# Nanobody substitutions at the surface of an isochorismatase-like protein

Target, a eukaryotic isochorismatase-like domain-containing protein: MLRSIGRLTPETTAFFVCDIQSKFAPHIHQFKNVILATNHMMNVCNELKIPIIVTEQYPKGLGHTVSELDVSKHSVFEKTKFSMFVPEVEKKLKELNTKSIVISGIESHVCVQQTSLDLLEKGYEVHLLEDAISSQFPNDRKVAIERVRQSGGFITTTSSVMLELVKDASHPNFKNVSKTLKQFQDERAQLPSSL

Starting nanobody: QVQLVESGGGLVQAGGSLRLSCAASERTDDIDAMGWFRQAPGKEREFVAAILFLLEKTDYADSVKGRFTISRDNNKNTISLQMNSLKPEDTAVYYCAARGIDAKGSGRKRFNHWGQGTQVTVSS

Predicted starting complex, target first:
Amino acid sequence: MLRSIGRLTPETTAFFVCDIQSKFAPHIHQFKNVILATNHMMNVCNELKIPIIVTEQYPKGLGHTVSELDVSKHSVFEKTKFSMFVPEVEKKLKELNTKSIVISGIESHVCVQQTSLDLLEKGYEVHLLEDAISSQFPNDRKVAIERVRQSGGFITTTSSVMLELVKDASHPNFKNVSKTLKQFQDERAQLPSSL
Amino acid sequence: QVQLVESGGGLVQAGGSLRLSCAASERTDDIDAMGWFRQAPGKEREFVAAILFLLEKTDYADSVKGRFTISRDNNKNTISLQMNSLKPEDTAVYYCAARGIDAKGSGRKRFNHWGQGTQVTVSS
């Protein structure tokens, strides 16, 4: 069997921010960790000019993207389908010539999982940030990660992707990416949860 | 609806300090950020500072960074703005603002609840 190794390059990568909405805050296991990792990943994407695609599930009932994530400069697509892979998003991916998608958001076992499976079925590479996804219950997150892995998705972490995208300390953006990574590490060390 | 009440405005000499306070009348469950904006005569309202409730991150306009400090009272629905090293250019009506949890969008400019304002005058 010939499988891609799953190397990321900024020119063919898009970052998905799945349904990180305000009314989920009291219900999602380690929601602050999801927001923190997503925010810093967004900062790296902005630095490297990587497109960010945001969805909101039924925002009239579930609220909008949390204030901690600045989505004002990005496309925000409202949906009722659980998967992010709605016609508007598919059109956007084709316009961007996207080949690989890095995914964060909630819930791991519903919208994130269904998005991952839709993308894999359509021939996209999927890179799931395990430290930037969650569900209400930890076991649903755990099983969803394995389900995506079984389907050919890559399971990775936010810091690993940040450094993979620059590859080399001599990269013009390394200084800023490294600063963002340091801030992420410092801030997550202050959160009370353990992972 | 959320009602916001500012206090602490007044007249102060350049180089002096003032502390503004803003109390929200409702539960903070309905809002996820609070902040301060200001408007000088004949100018557009401009962002000063904000605090985001979930991660307690702070954000400041460049013109006030290092001089102003926003903080939130953990036991009350109140924010404060400590204004040090005040300049005549800081003279304005200061408005407390909040972002409702249902507000669309994000960023410094998506506040949808406003107080009545309090005057700050910095004399030379």

The site combines helical target residues, including Ser22, Phe31 and Lys32, with a loop carrying His64, Ser67 and Glu68. Initially, the binder's CDR2 leucines 52, 54 and 55 gather around target Glu68, while Asp32 in CDR1 and Arg99 in CDR3 hydrogen-bond to target Ser67. Numbering is sequential along each chain rather than by an antibody scheme.

All structures and binding outcomes here are computed, and none is measured. Each mutant is a set of binder substitutions made on, and compared with, the best design so far, called the reference.

## CDR2 and CDR3 along the target loop

The Leu55Ala/Ser106His mutant is predicted to bind far less avidly than the reference. Leu55 lies against target Lys32 and Glu68, and Ser106 hydrogen-bonds to the target's Val71 backbone. The mutant has no reliable placement, perhaps because alanine removes packing surface or histidine crowds the loop.

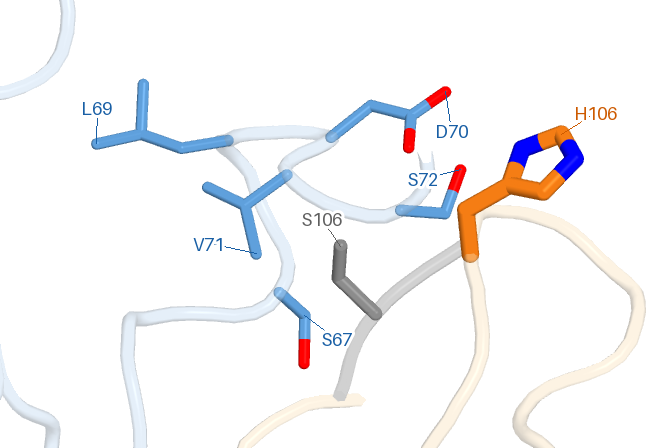
Ser106His near target Asp70, Val71 and Ser72, with the old side chain gray, the new one orange and target residues blue. The close-ups each come from a single predicted structure, whose polar contacts are dashed; the description keeps to bonds found in a majority of the models.

Predicted affinity after Leu52Arg/Ile101Asn/Ser106Asn stands below that of the reference. Leu52 rests on target Ser67 and Glu68, and Ile101 on target Ser22. Both nonpolar contacts receive polar replacements while the Ser106 hydroxyl is also removed, and the orientation becomes uncertain.

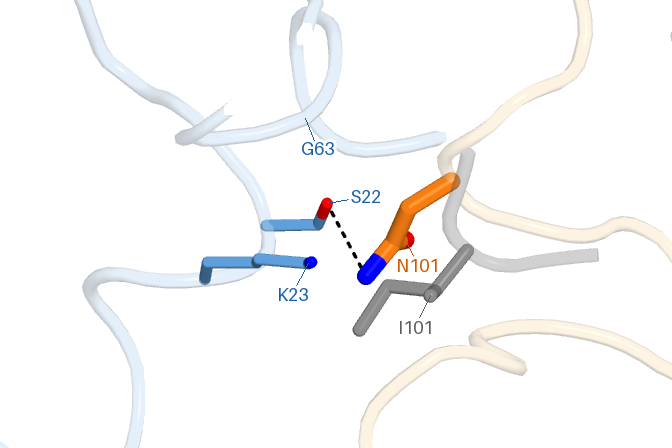
Ile101Asn beside target Ser22, Lys23 and Gly63.

Our model estimates that Leu54Tyr/Arg99His greatly boosts binding. Tyrosine keeps the leucine's contacts with target Phe31 and Glu68, extends to Pro26, Ile35 and Val66, and hydrogen-bonds to the Ser22 backbone. His99 preserves the hydrogen bond to target Ser67. Elsewhere, binder Leu55 reaches target Ile35, and binder Lys57 forms a salt bridge with target Glu187. The ring's coverage of a nonpolar patch is a plausible cause, although neither substitution is tested alone. Both are carried forward.

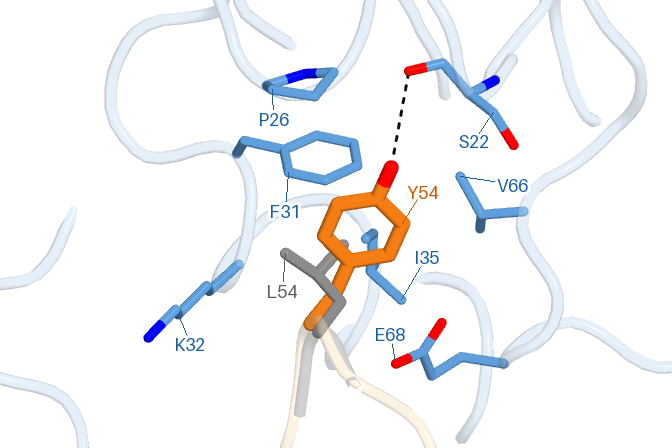
Leu54Tyr among target Ser22, Pro26, Phe31, Ile35, Val66 and Glu68.

When Leu52Val/Arg110Tyr is applied, binding is expected to weaken sharply. Valine still meets target Ser67 and Glu68, but Tyr110 makes no stable contact where arginine hydrogen-bonds to the target's Thr65 backbone. Binder Lys104 also loses a salt bridge with target Glu78, and binder Ser106 leaves target Asp70, suggesting that CDR3 loosens.

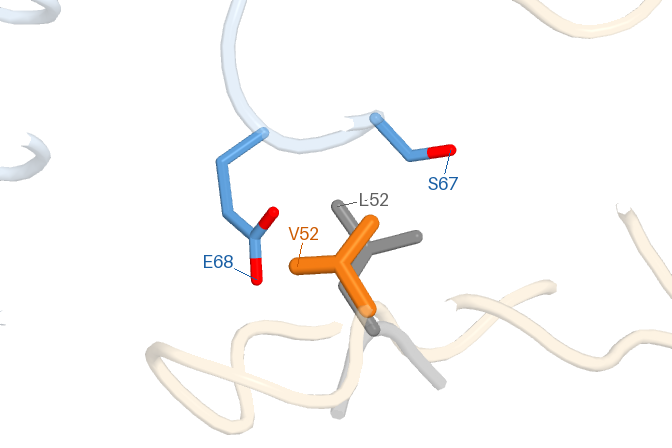
Leu52Val against target Ser67 and Glu68.

## The helical patch and its neighbors

For binding, Leu55Phe/Asp102Asn/Arg110Trp is predicted to be strongly detrimental. The model cannot place this mutant with confidence. Leu55 fits among target Lys32, Ile35, Leu36 and Glu68, where a rigid ring may be awkward, and tryptophan cannot mimic the flexible Arg110. Asp102 only grazes target His64.

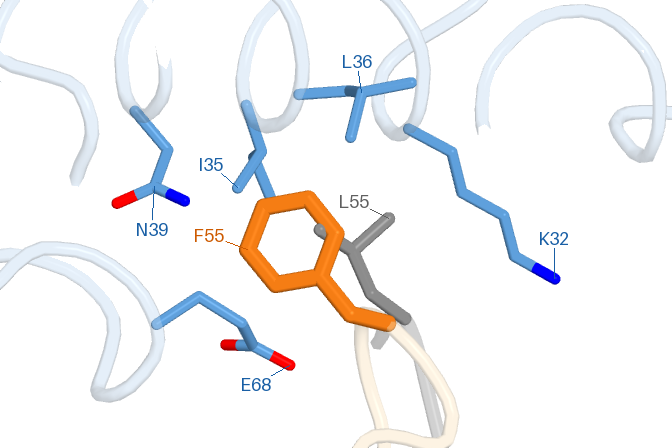
Leu55Phe, overlaid on the reference pose, near target Lys32, Ile35, Leu36 and Glu68.

The computed consequence of Tyr54Arg/Ala103Thr for complex formation is a large loss. Arg54 forms a salt bridge with target Glu68 but gives up the tyrosine's contacts with Ser22, Pro26, Phe31 and Val66. Thr103 engages target Lys60, and the binder shifts, gaining salt bridges through its Arg108 while losing contacts to target Ser67 and Ile35. The added charge pairs apparently do not repay the lost fit.

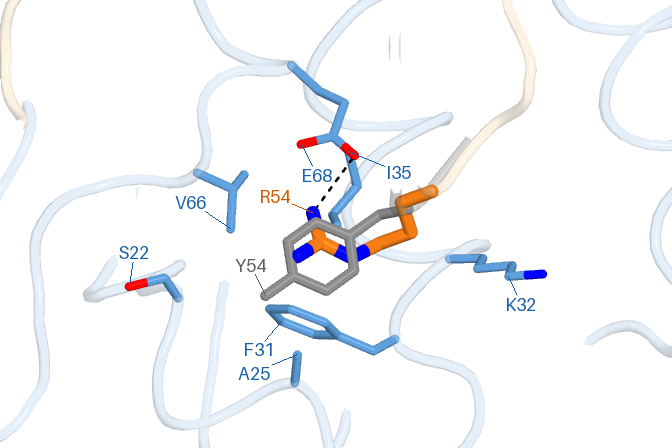
Tyr54Arg near target Phe31, Lys32, Ile35 and Glu68.

The Tyr54Glu/Lys57Gly mutant is expected to bind much less avidly than the reference. No dependable pose emerges. Glutamate would bring negative charge to a largely nonpolar patch beside target Glu68, and glycine removes the side chain that pairs with target Glu187.

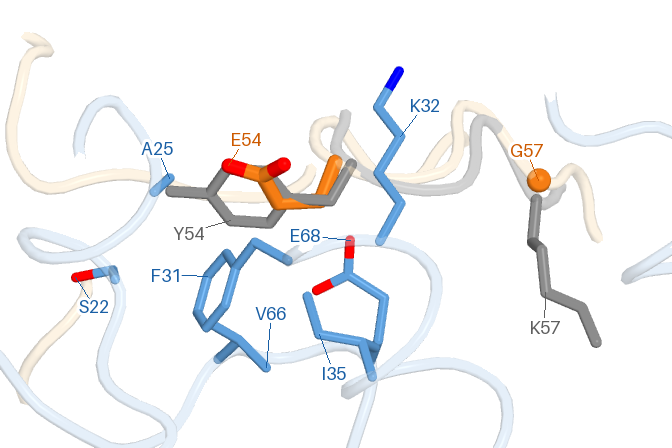
Tyr54Glu and Lys57Gly, with target Phe31, Ile35, Val66 and Glu68.

Predicted affinity after Leu52Ile/Tyr54Lys/Ala103Gly stands far below that of the reference. The binding mode is unresolved. Lysine, like arginine, may suit the patch around target Phe31 poorly despite the nearby Glu68. Isoleucine also alters the shape presented to target Ser67, while Ala103 has little contact to lose.

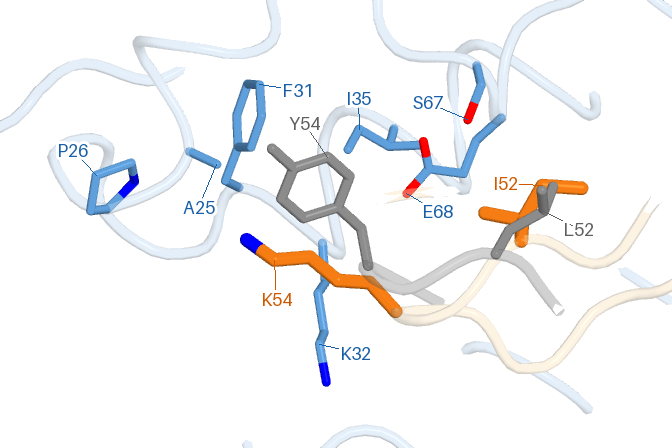
Tyr54Lys and Leu52Ile near target Phe31, Ile35, Ser67 and Glu68.

## The CDR3 edge and CDR2 packing

Our model estimates that Ile101Gln/Lys104Gln greatly diminishes binding. Gln101 hydrogen-bonds to target Ser22 and the His64 backbone but loses the isoleucine's packing on Lys23. Gln104 hydrogen-bonds to target His64 and Glu78, replacing a salt bridge to the latter, and binder Arg110 releases target Thr65. The new bonds may gain little because these polar groups bond equally well to water.

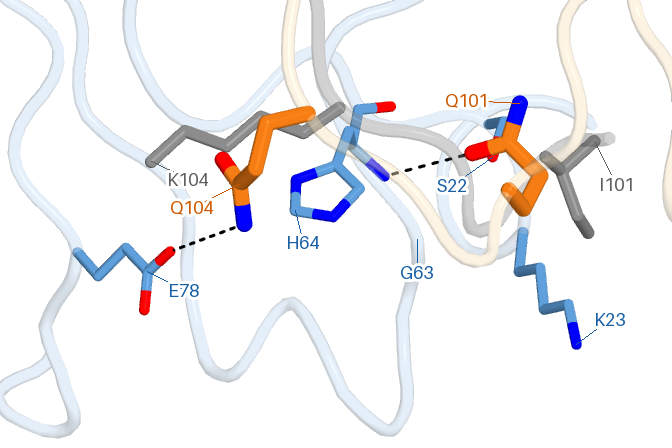
Ile101Gln and Lys104Gln with target Ser22, Lys23, His64 and Glu78.

When Ala33Val/Leu55Val is applied, the modelled association weakens considerably. Ala33 sits at the margin of target Ser67, where extra bulk may intrude, and the shorter Val55 may not reach target Ile35 and Leu36. Without a trustworthy pose, these possibilities cannot be separated.

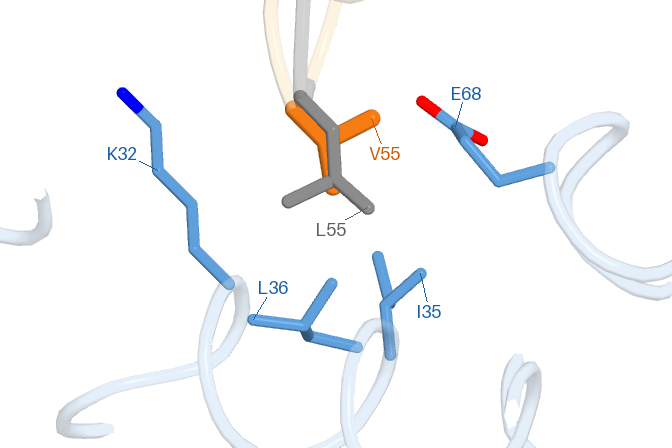
Leu55Val beside target Lys32, Ile35, Leu36 and Glu68.

For binding, Leu52Glu/Tyr54Trp is expected to be highly detrimental. The mutant finds no settled orientation. Glu52 would place a carboxylate against target Glu68, and tryptophan, though aromatic, is bulkier than tyrosine and lacks its hydroxyl.

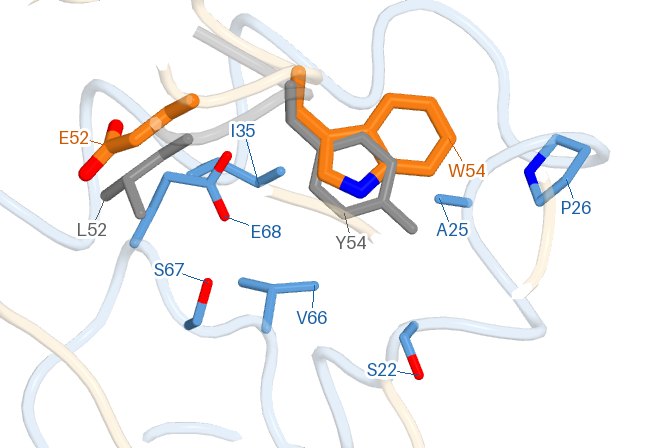
Tyr54Trp and Leu52Glu near target Ser22, Ile35, Ser67 and Glu68.

The computed consequence of Leu55Gly/Ile101Phe is a large loss of binding. Glycine removes the side chain that meets target Ile35 and Leu36, while phenylalanine enlarges the residue lying on target Ser22 and Lys23. As with the earlier Leu55 replacements, the placement is uncertain.

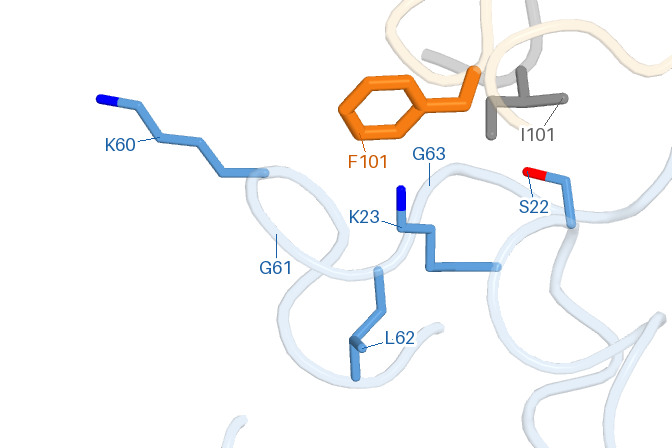
Ile101Phe near target Ser22, Lys23 and Gly63.

The Tyr54Asn/Ile101His mutant is predicted to bind more avidly than the reference. Asn54 gives up target Ser22, Pro26 and Val66 but keeps Phe31, Ile35 and the backbone hydrogen bond to Glu68, and adds a side-chain bond to Glu68. His101 leaves target Ser22 while retaining Lys23 and the backbone pairing with His64. A ring at position 54 thus appears dispensable, perhaps because a compact, neutral amide can engage the carboxylate. This mutant becomes the reference.

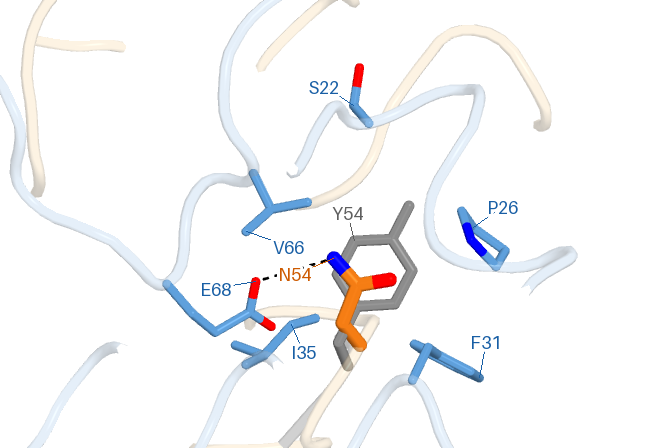
Tyr54Asn with target Phe31, Ile35 and Glu68.

## Around target residues 60 to 72

Predicted affinity after Ala33Phe/Asp102Pro/Ser106Gly stands far below that of the reference. No convincing complex forms in the model. Glycine removes the Ser106 contacts with target Asp70 and Ser72, phenylalanine adds bulk near target Ser67, and proline restricts the backbone next to the pairing with target His64. Any of these could be responsible.

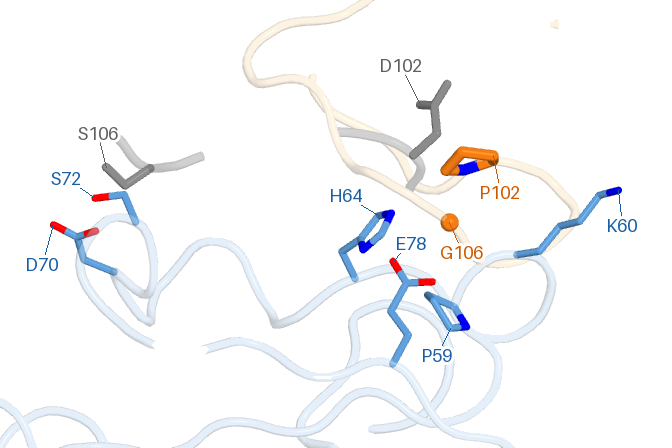
Ser106Gly and Asp102Pro, overlaid on the reference pose, near target Lys60, His64, Asp70 and Ser72.

Our model estimates that Phe53Leu/His101Ile/Asp102Tyr boosts binding. Where aspartate only skims target His64, Tyr102 lies across Lys60, Gly61 and Gly63 and hydrogen-bonds to His64 through its backbone. Glycines leave the main chain exposed, which plausibly suits a flat ring. The restored Ile101 contacts target Ser22, Lys23 and Gly63, while position 53 remains peripheral. Binder Asp32 gains a hydrogen bond to target Ser22 and escapes a close approach to the like-charged Glu68, and binder Arg110 trades its bond to target Thr65 for packing on Ser67. All three substitutions are carried forward.

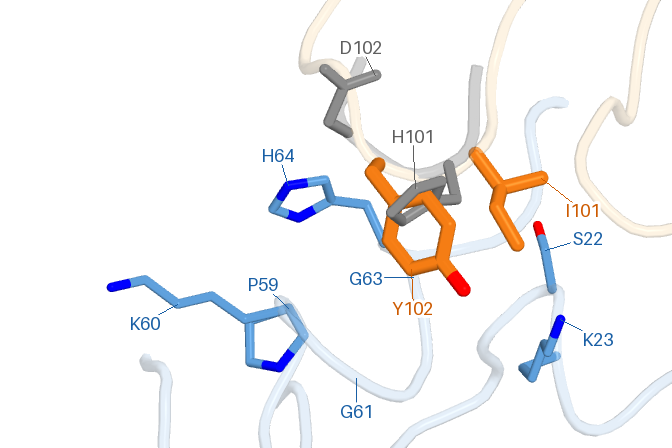
His101Ile and Asp102Tyr along target Ser22, Lys23, Lys60, Gly61, Gly63 and His64.

When Asn54Thr/Arg110Gln is applied, binding is expected to weaken. Threonine keeps target Ile35 and the backbone bond to Glu68 but loses the side-chain bond and packing there. Gln110 holds no lasting contact, whereas arginine both hydrogen-bonds to and lies against target Ser67. Both replacements may lack the necessary reach.

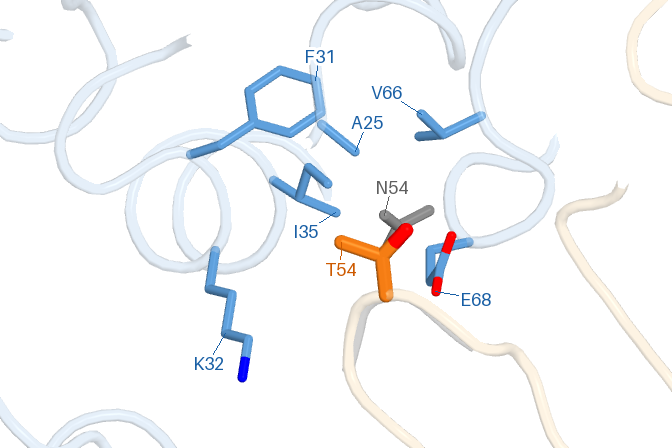
Asn54Thr near target Ile35, Val66 and Glu68.

For binding, Leu52Val/Arg110Pro is predicted to be severely detrimental. Both original residues contact target Ser67, and the mutant cannot be positioned reliably. Valine preserves the position 52 contacts in an earlier mutant, so suspicion falls more on proline, which removes the arginine's hydrogen-bond donors and constrains CDR3.

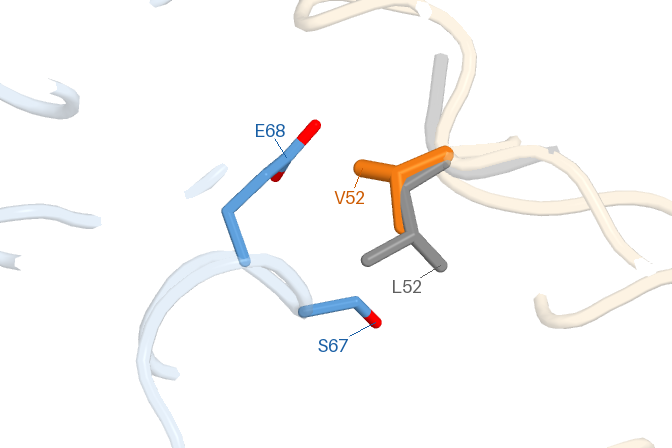
Leu52Val, overlaid on the reference pose, beside target Ser67 and Glu68.

The computed consequence of His99Arg/Tyr102Asp, which restores two starting residues, is a large loss of binding. Arg99 still hydrogen-bonds to target Ser67 and also packs against it. Asp102, however, abandons target Lys60, Gly61 and Gly63 and scarcely reaches His64. This points to the tyrosine as important, although it is not isolated.

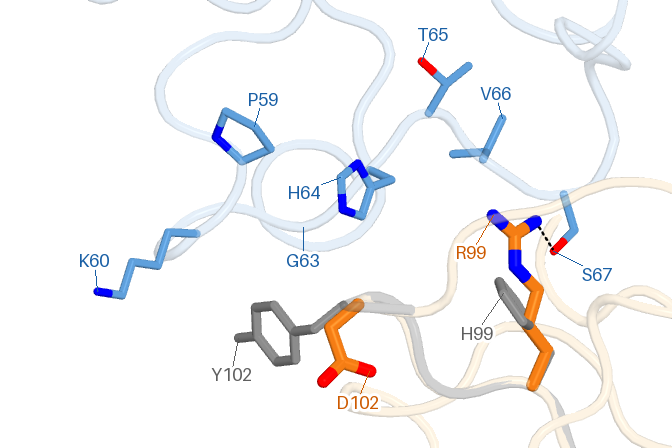
Tyr102Asp and His99Arg near target Lys60, Gly63, His64 and Ser67.

## What the target wants from a binder

The best design carries Phe53Leu, Leu54Asn, Arg99His and Asp102Tyr. Its interface is modelled with confidence, and its predicted binding is far better than that of the starting nanobody.

Best design: QVQLVESGGGLVQAGGSLRLSCAASERTDDIDAMGWFRQAPGKEREFVAAILLNLEKTDYADSVKGRFTISRDNNKNTISLQMNSLKPEDTAVYYCAAHGIYAKGSGRKRFNHWGQGTQVTVSS

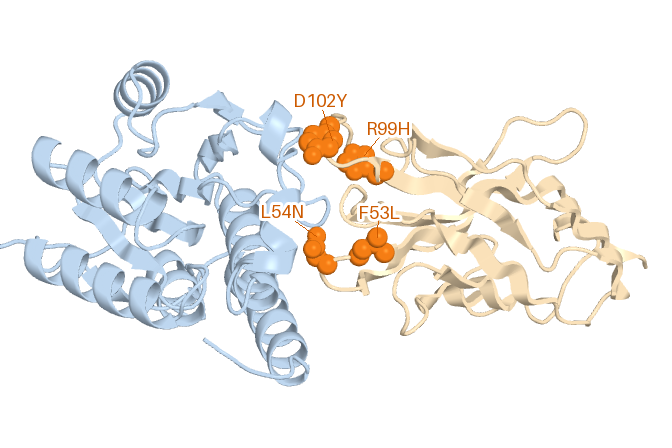
The whole complex, with the target pale blue, the binder pale orange and side chains differing from the start as orange spheres.

Because every mutant combines substitutions, preferences at single positions are inferences. In CDR2, the predictions favor leucine at 52 against target Ser67 and Glu68, and leucine at 55 against target Lys32, Ile35 and Leu36. Position 54 does best with a neutral side chain that both packs and hydrogen-bonds: asparagine to target Glu68, or tyrosine to the target's Ser22 backbone.

In CDR3, they favor isoleucine or histidine at 101, paired with the target's His64 backbone, and tyrosine at 102 over the glycine-rich stretch. Binder Asp32, His99 and Arg110 supply hydrogen bonds around target Ser67, and binder Lys104 rests on target His64. Salt bridges join binder Asp29 and Asp30 to target Lys23, and binder Lys57 to target Glu187.

The predictions argue against charge or tryptophan at binder position 54, added bulk at 33, and replacing Leu52, Leu55, Ser106 or Arg110. They also disfavor trading existing packing for extra hydrogen bonds or salt bridges that displace neighboring contacts.